The target is a DUF2442 domain-containing protein from Selenomonadaceae, possibly just one domain of it, and the binder is an antibody Fv.

Target sequence: MRIHPIAVKPLSNYILSVTFSNGEHRHFDVKPYLDIPFFTPLKNMEEFKQVFVNDFTVEWKNGRDIAPHELYDGSVSAPTSV

Starting Fv: VH: QVQLQESGPGLVAPSQSLSITCTVSGFSLTSYNVNWVRQPPGKGLEWLGMIYHNGNTNYNSALKSRLSISKDNSKSQVFLKMNSLHTDDTARYYCARIVADLMDYWGQGTTVTVSS VL: DIVLTQSPASLSASVGETVTITCRASGNANRYLAWYQQKQGKSPQLLVYYTNYLADGVPSRFSGSGSGTQYSLKINSLQPDDFGSYYCQHASFPYTFGGGTKLEIK

Predicted complex (target, then binder):
Amino acid sequence: MRIHPIAVKPLSNYILSVTFSNGEHRHFDVKPYLDIPFFTPLKNMEEFKQVFVNDFTVEWKNGRDIAPHELYDGSVSAPTSV
Amino acid sequence: QVQLQESGPGLVAPSQSLSITCTVSGFSLTSYNVNWVRQPPGKGLEWLGMIYHNGNTNYNSALKSRLSISKDNSKSQVFLKMNSLHTDDTARYYCARIVADLMDYWGQGTTVTVSS
Amino acid sequence: DIVLTQSPASLSASVGETVTITCRASGNANRYLAWYQQKQGKSPQLLVYYTNYLADGVPSRFSGSGSGTQYSLKINSLQPDDFGSYYCQHASFPYTFGGGTKLEIK
């Protein structure tokens, strides 16, 4: 099975903290997506915070999602909290 | 105001290497991803590979052994290198910005002819 | 890799007609299906994304639809400016394009 998200947390400044199936914790910047009309509603921070992991990727309550490979390959490593 | 422009050699001999530069403006390479697509004369589009804002790369698996994509963020330039050229590599080469898997802005393309 | 089979490869139609171009995927594309328009001598331009969303500036006479392995692009009231080539794209890595459909005016 390909690497995919298993947990997500919205952070400030349109950043997602994503836990992947391989155990990695990464940060994904959504700001570039906000220029695409499909994603523009997420500029509203209350909408941005309504994010969860569906059966295979990150999705927002309003039905927007981002493909798993884009989340993984387009993110950067985050420090693991301990 | 987003613009991309390709610059390449025009004519290249078989077995040599191809180098194409994509110069971008209106956006930062530290925030946006860029990819390469080619189109042989009279034929369809073929995705070649991409470079992410963070420097990660992904390539078309059929071409991966011959491709290298790199960038210089401070010069707003993305580079495509392809080794061991064949006449089948004759095509128009495009760079395009890619966001959410969508190629929303394209360069005008540059034609490369591989001929002896 | 998802293989996309477009049909027809070539299509002739008159101004004012409605045409439909189809794109069949070798596996479930999960709504990650885009359409590009390429006019003669020009770069491709994004037309439709996520199956049925129109790119900015695209007229509402264009529409996309589909799910799973079957997708289509419909052009109502065909205009002279619409002829050219149309490509579907699986918009999830690895990216693949359909073989194209050349739309010619009759």
């Amino acid at each position: 099975m390909r690497i995919h998200p298993i947990a997500v947390k919205p952070l400030s400044n349109y950043i997602l903290s994503v836990t992947f199936s391989n155990g990695e914790h990464r940060h994904f910047d959504v700001k570039p997506y906000l220029d695409i009309p499909f994603f523009t509603p997420l500029k509203n921070m209350e909408e941005f915070k309504q994010v969860f992991v569906n059966d295979f990727t990150v999705e927002w309550k309003n039905g927007r999602d981002i493909a798993p490979h884009e989340l993984y390959d387009g993110s950067v490593s985050a420090p693991t909290s301990v | 105001q987003v613009q991309l422009q390709e610059s390449g050699p025009g004519l290249v001999a078989p077995s040599q290497s191809l180098s194409i530069t994509c110069t971008v403006s209106g956006f930062s390479l530290t925030s946006y991803n860029v990819n390469w697509v080619r189109q042989p004369p009279g034929k369809g589009l073929e995705w070649l590979g991409m470079i992410y804002h963070n420097g990660n790369t992904n390539y078309n698996s059929a071409l991966k052994s011959r491709l290298s994509i790199s960038k210089d963020n401070s010069k707003s330039q993305v580079f495509l290198k392809m080794n061991s050229l064949h006449t089948d590599d004759t095509a128009r080469y495009y760079c395009a910005r890619i966001v959410a898997d969508l190629m929303d802005y394209w360069g005008q393309g540059t034609t490369v002819t591989v001929s002896s | 890799d998802i293989v996309l089979t477009q049909s027809p490869a070539s299509l002739s139609a008159s101004v004012g007609e409605t045409v439909t171009i189809t794109c069949r995927a070798s596996g479930n594309a999960n709504r990650y299906l885009a359409w590009y328009q390429q006019k003669q001598g020009k770069s491709p331009q994004l037309l439709v994304y996520y199956t049925n969303y129109l790119a900015d500036g695209v007229p509402s006479r264009f529409s996309g639809s589909g799910s799973g392995t079957q997708y289509s692009l419909k052009i109502n009231s065909l205009q002279p400016d619409d002829f050219g080539s149309y490509y579907c794209q699986h918009a999830s890595f690895p990216y693949t394009f359909g073989g194209g459909t050349k739309l010619e005016i009759k």

The site has a largely hydrophobic patch (P32, Y33 and I36 to F39, beside D35) and a more polar, acidic stretch from R64 to V76. Antibody residues are marked VH or VL and numbered sequentially along each chain; unmarked residues are the target's. All structures and outcomes here come from computation, and none has been measured.

What does VH Y52→F/VL Y50→T/VL Y95→S do? VH Y52 rests against D73 and G74, VL Y50 against F38 and F39, and VL Y95 grazes H69 and E70. The modelled interface deteriorates sharply, with no reliable pose. Losing two rings and a hydroxyl may strip too much from the site, but no single replacement can be blamed.

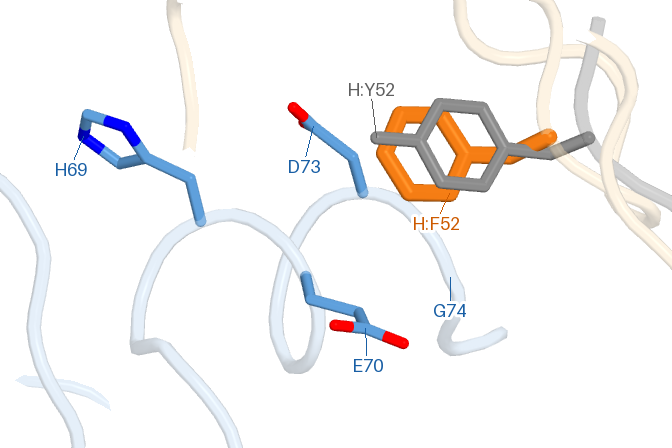
VH Y52→F near H69, E70, D73 and G74, with the old side chain gray, the new one orange and target residues blue. Each close-up shows one of several predicted models, with close polar atoms joined by dashes; the text follows the consensus of the predictions, so the two can differ.

How does VL Y32→P/VL Y49→W fare? VL Y32 hydrogen-bonds to D65, while the framework residue VL Y49 contacts I36 and bonds to the F38 backbone. Against the starting design, the modelled interface deteriorates badly, leaving the pose uncertain. Proline cannot donate the bond to D65, and tryptophan may be too bulky.

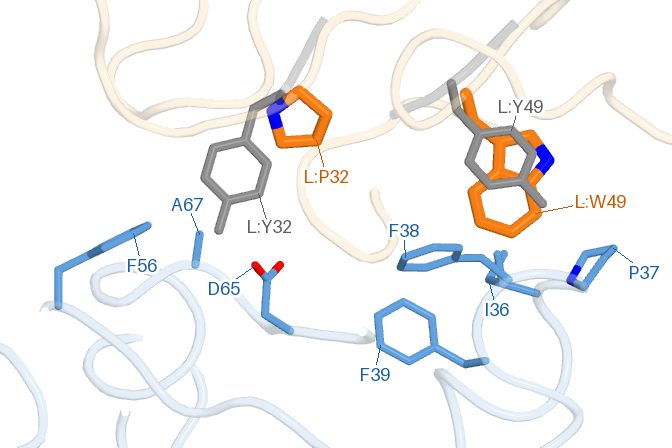
VL Y32→P/VL Y49→W laid onto the earlier pose, near I36, F38 and D65.

What about VH V99→I, where the valine leans on I36? The modelled interface stays about the same, so the replacement is not kept. Isoleucine also reaches P32 and Y33, which suggests there is room for it, though the extra contact brings no clear gain.

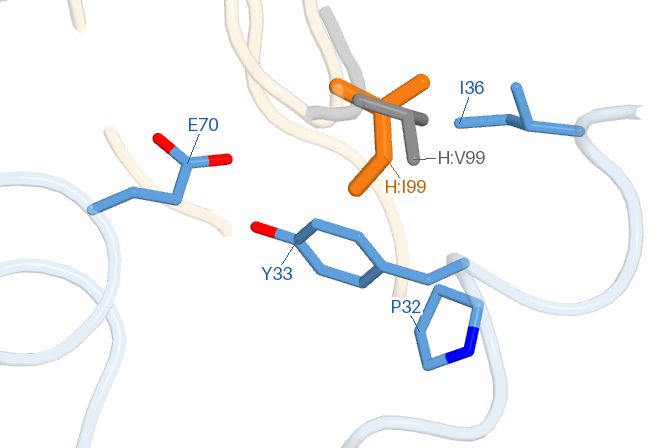
VH V99→I beside P32, Y33 and I36.

What happens with VH N56→L? This CDR-H2 asparagine hydrogen-bonds to the D73 backbone. A steep deterioration of the modelled interface follows, and no dependable pose emerges. Leucine is similar in size but has no polar side-chain group, so the lost bond is a likely cause.

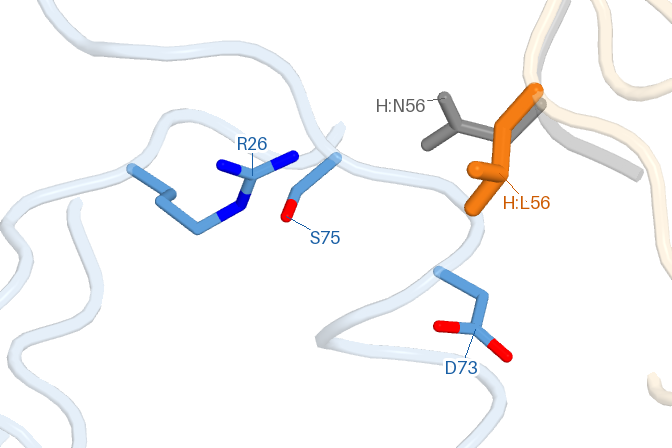
VH N56→L near D73 and S75.

How does the target respond to VH A100→N? This CDR-H3 alanine nestles against Y33 and F39, its backbone bonding to E70. The modelled interface deteriorates greatly, and the antibody cannot be placed with confidence. A larger, polar group probably fits poorly against the two rings.

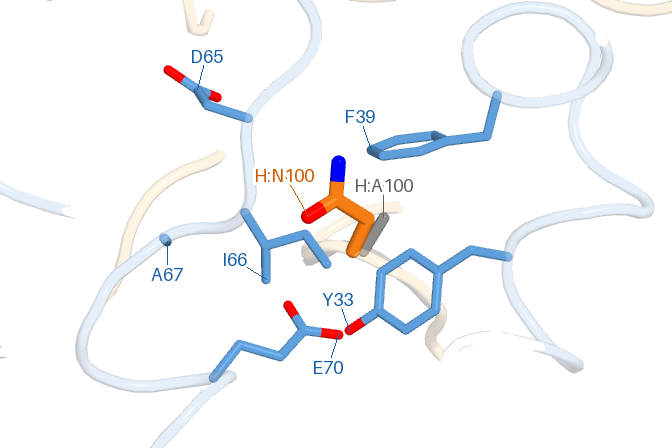
VH A100→N among Y33, F39 and E70.

What comes of VH S31→F/VH Y32→W/VL Y53→F? VH S31 brushes P32, VH Y32 lies on P32 and bonds to D35, and VL Y53 touches F38. Again the modelled interface deteriorates severely, without a trustworthy pose. Two enlarged neighbours could crowd P32, though the three effects cannot be separated.

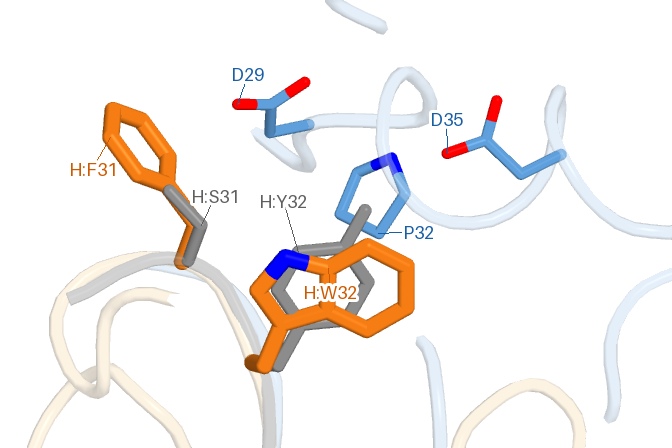
VH S31→F/VH Y32→W near P32 and D35.

And VH Y32→F/VH N56→D/VL Y49→E? The old side chains bond to D35, the D73 backbone and the F38 backbone respectively. The modelled interface deteriorates sharply and no pose is convincing. Each replacement removes a hydrogen-bond donor, and the new negative charges may suit neither D73 nor the hydrophobic patch.

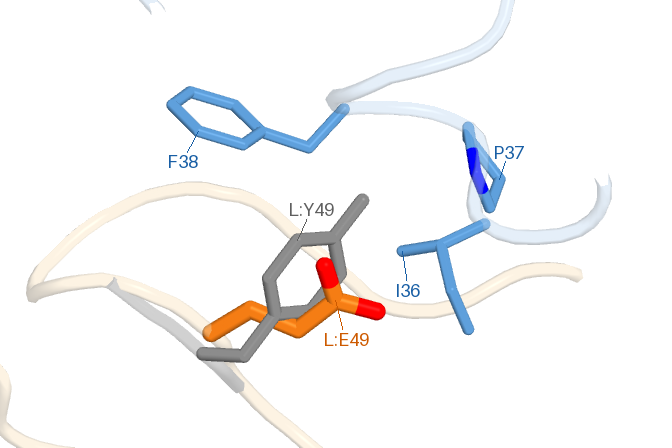
VL Y49→E laid onto the earlier pose, beside I36, P37 and F38.

What follows from VL R31→H, where the arginine forms a salt bridge with D65? The modelled interface improves, making this the best design so far. The histidine has no stable target contact in this model, while VH L102 now meets I36. The salt bridge seems dispensable, but the contacts do not clearly explain the gain.

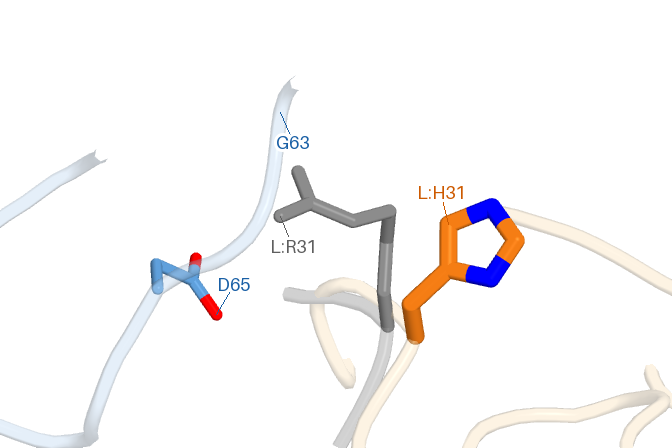
VL R31→H near G63 and D65.

With that carried forward, what does VH S31→T/VH V99→I do? The serine only skims P32, and the valine touches I36. The modelled interface improves, and both replacements are kept. Threonine settles on P32 and isoleucine spans Y33 and I36, plausibly covering the hydrophobic patch better. Isoleucine alone made no difference in the starting design, but threonine is never tested alone, so the credit stays with the pair.

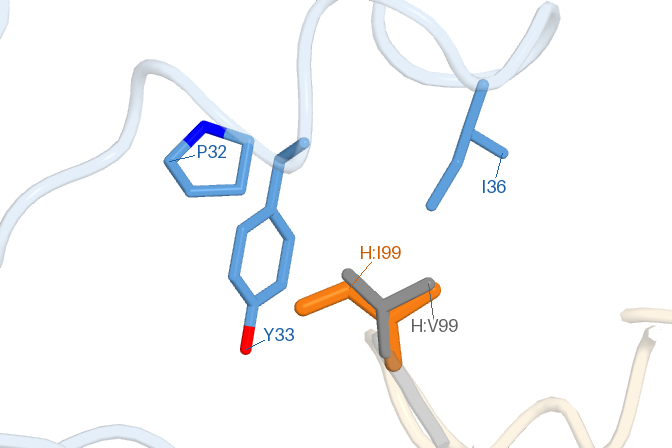
VH V99→I with P32, Y33 and I36.

Does VL N30→M matter, given that the asparagine has no lasting target contact? The modelled interface is essentially unchanged, and the best design so far stands. Methionine reaches F56, outside the main site, to no evident benefit.

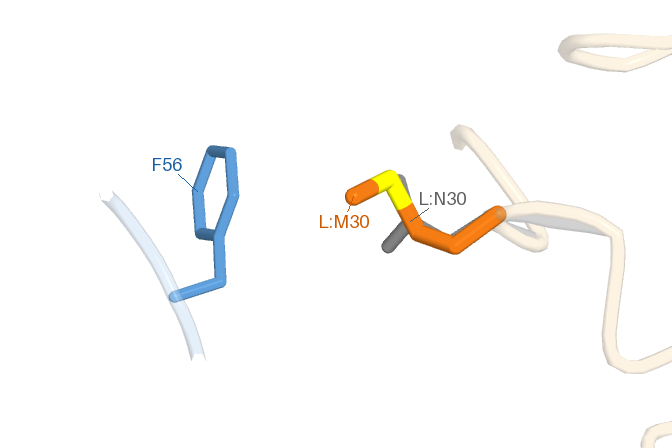
VL N30→M next to F56.

What is the effect of VL Y50→W, where the tyrosine lies against F38 and F39? The modelled interface deteriorates markedly. Tryptophan touches both phenylalanines, but VH A100 loses F39 and VL Y32 no longer packs against D65. The larger ring probably pushes its neighbours out of place.

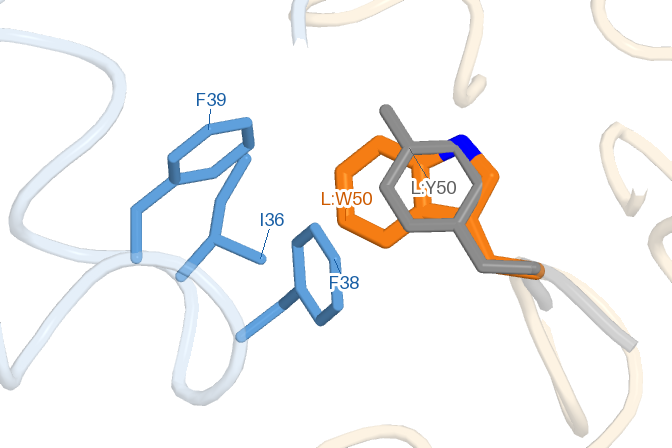
VL Y50→W against I36, F38 and F39.

How does VH D101→T/VH M103→F/VL Y49→M turn out? VH D101 bonds to H69 and, through its backbone, to E70, whose like charge sits close by. VH M103 has no steady contact, and VL Y49 covers I36 and F38 and bonds to the F38 backbone. The modelled interface improves, and all three are carried forward.

VH T101 rests on E70, VL M49 on I36 and P37, and VH F103 stays off the target. VH Y52 and VL Y95 gain hydrogen bonds to E70 and VL Y32 reaches P68, although VH T31 loses P32. Relief of repulsion at E70 is a plausible reason, but no design isolates it.

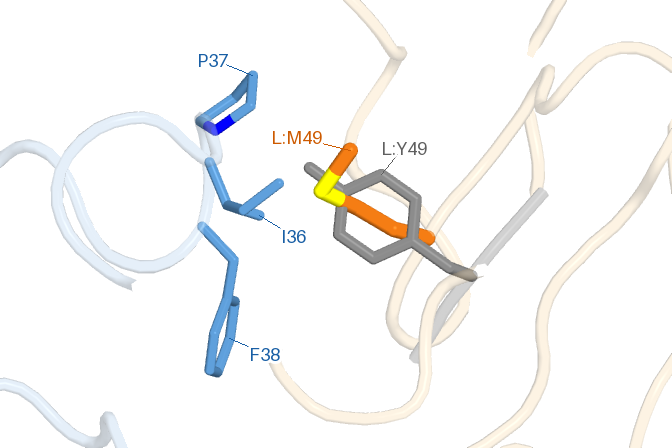
VL Y49→M beside I36, P37 and F38.

What about VL T51→I, at a CDR-L2 position with no consistent target contact? The modelled interface improves, and this becomes the best design so far. Isoleucine also stays clear of the target, while VH Y32 regains its bond to D35. Any effect is presumably indirect, and the contacts leave its cause unclear.

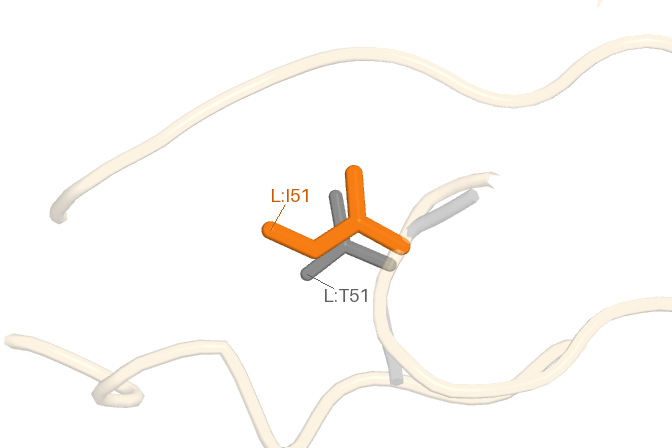
VL T51→I, with no target residue close enough to be drawn.

What does VL Y50→F do to the tyrosine's contact with F38 and F39? The modelled interface holds about level, and tyrosine is retained. Phenylalanine keeps both contacts, with some shifts elsewhere, including VL H31 leaving F38, which it had come to touch. Set beside the tryptophan result, this suggests that ring size matters more than the hydroxyl.

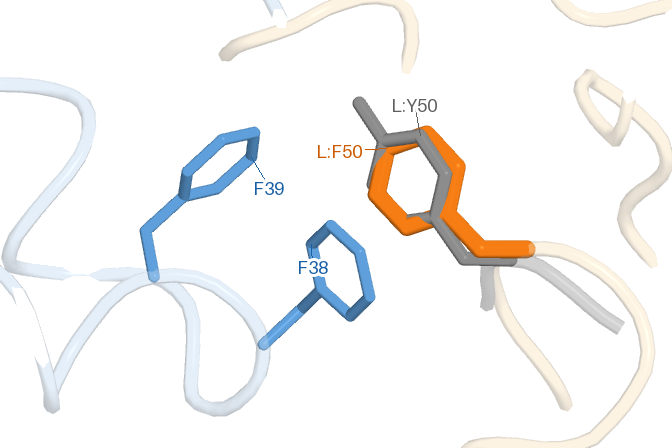
VL Y50→F against F38 and F39.

How does VH Y32→D fare, where the tyrosine lies on P32 and bonds to D35? The modelled interface deteriorates. Aspartate makes no lasting contact, and despite new contacts elsewhere, VH I99 loses Y33 and I36 and VH A100 loses F39. A short acid probably cannot cover the proline and may be repelled by D35.

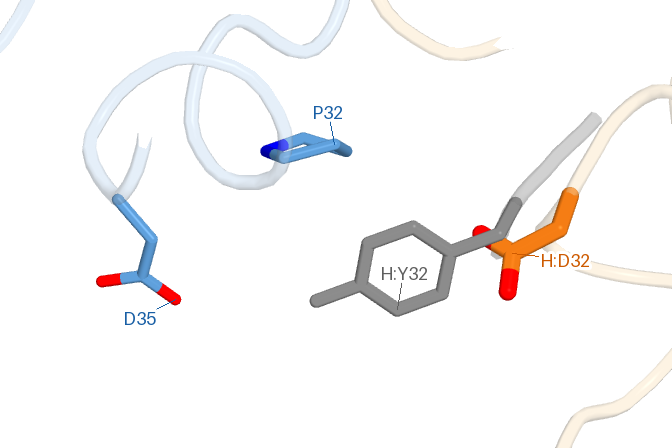
VH Y32→D near P32 and D35.

What happens with VH Y32→H/VH N54→L? The tyrosine holds P32 and D35, and the asparagine bonds to the backbones of D73 and S75. Here too the modelled interface deteriorates. Histidine only grazes P32, leucine trades those backbone bonds for contact with V76, and VH H53 loses its bond to G74. Either replacement could be responsible.

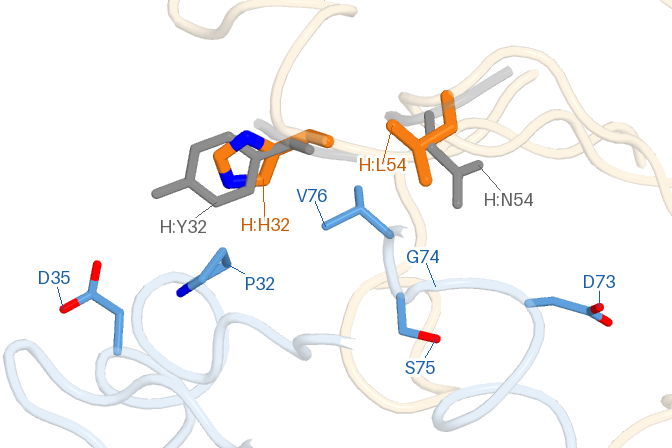
VH Y32→H/VH N54→L near P32, D35, D73, S75 and V76.

And VH N33→I, where the asparagine lightly touches E70? The modelled interface deteriorates relative to the best design so far. Isoleucine touches E70 just as lightly, but VH I99 loses Y33 and VL Y32 its packing against D65. The branched, nonpolar side chain may unsettle the neighbouring loops.

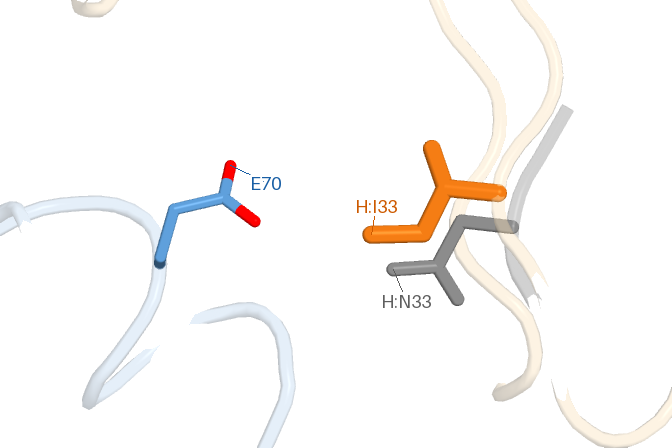
VH N33→I near E70.

The best design overall combines VH S31→T/V99→I/D101→T/M103→F with VL R31→H/Y49→M/T51→I. Its modelled interface is confidently predicted and greatly improved over the start.

Final Fv: VH: QVQLQESGPGLVAPSQSLSITCTVSGFSLTTYNVNWVRQPPGKGLEWLGMIYHNGNTNYNSALKSRLSISKDNSKSQVFLKMNSLHTDDTARYYCARIIATLFDYWGQGTTVTVSS VL: DIVLTQSPASLSASVGETVTITCRASGNANHYLAWYQQKQGKSPQLLVMYINYLADGVPSRFSGSGSGTQYSLKINSLQPDDFGSYYCQHASFPYTFGGGTKLEIK

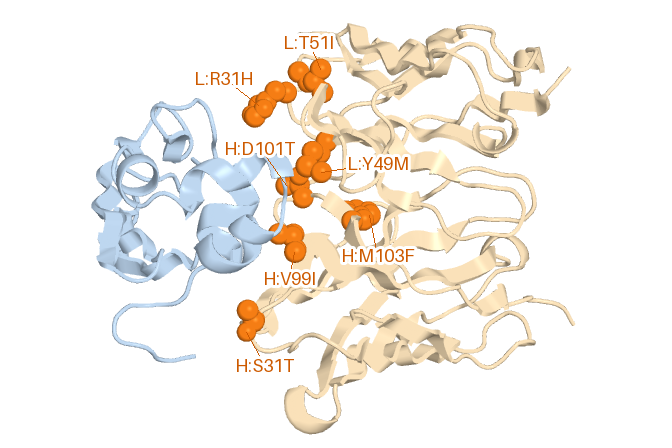
The final complex, with the target pale blue, the binder pale orange and the side chains that differ from the start as orange spheres.

On the hydrophobic patch, the predictions favor close-fitting side chains: tyrosine at VH 32 for P32 and D35, a small alanine at VH 100 for Y33 and F39, and tyrosine or phenylalanine at VL 50 for F38 and F39. VH I99, VL M49 and VL Y53 complete the cover.

Along the polar stretch, they favor uncharged hydrogen-bonding groups: VH H53, N54, N56 and N58 around D73 to S75, VH Y52 and VL Y95 at E70, and VL H31 and Y32 at D65, with VL F93 resting on H69. They disfavor extra bulk at VL 50, a larger polar group at VH 100, aliphatic replacements for VH N33 or N56, and an acid at VH 32 or, less certainly, at VH 101.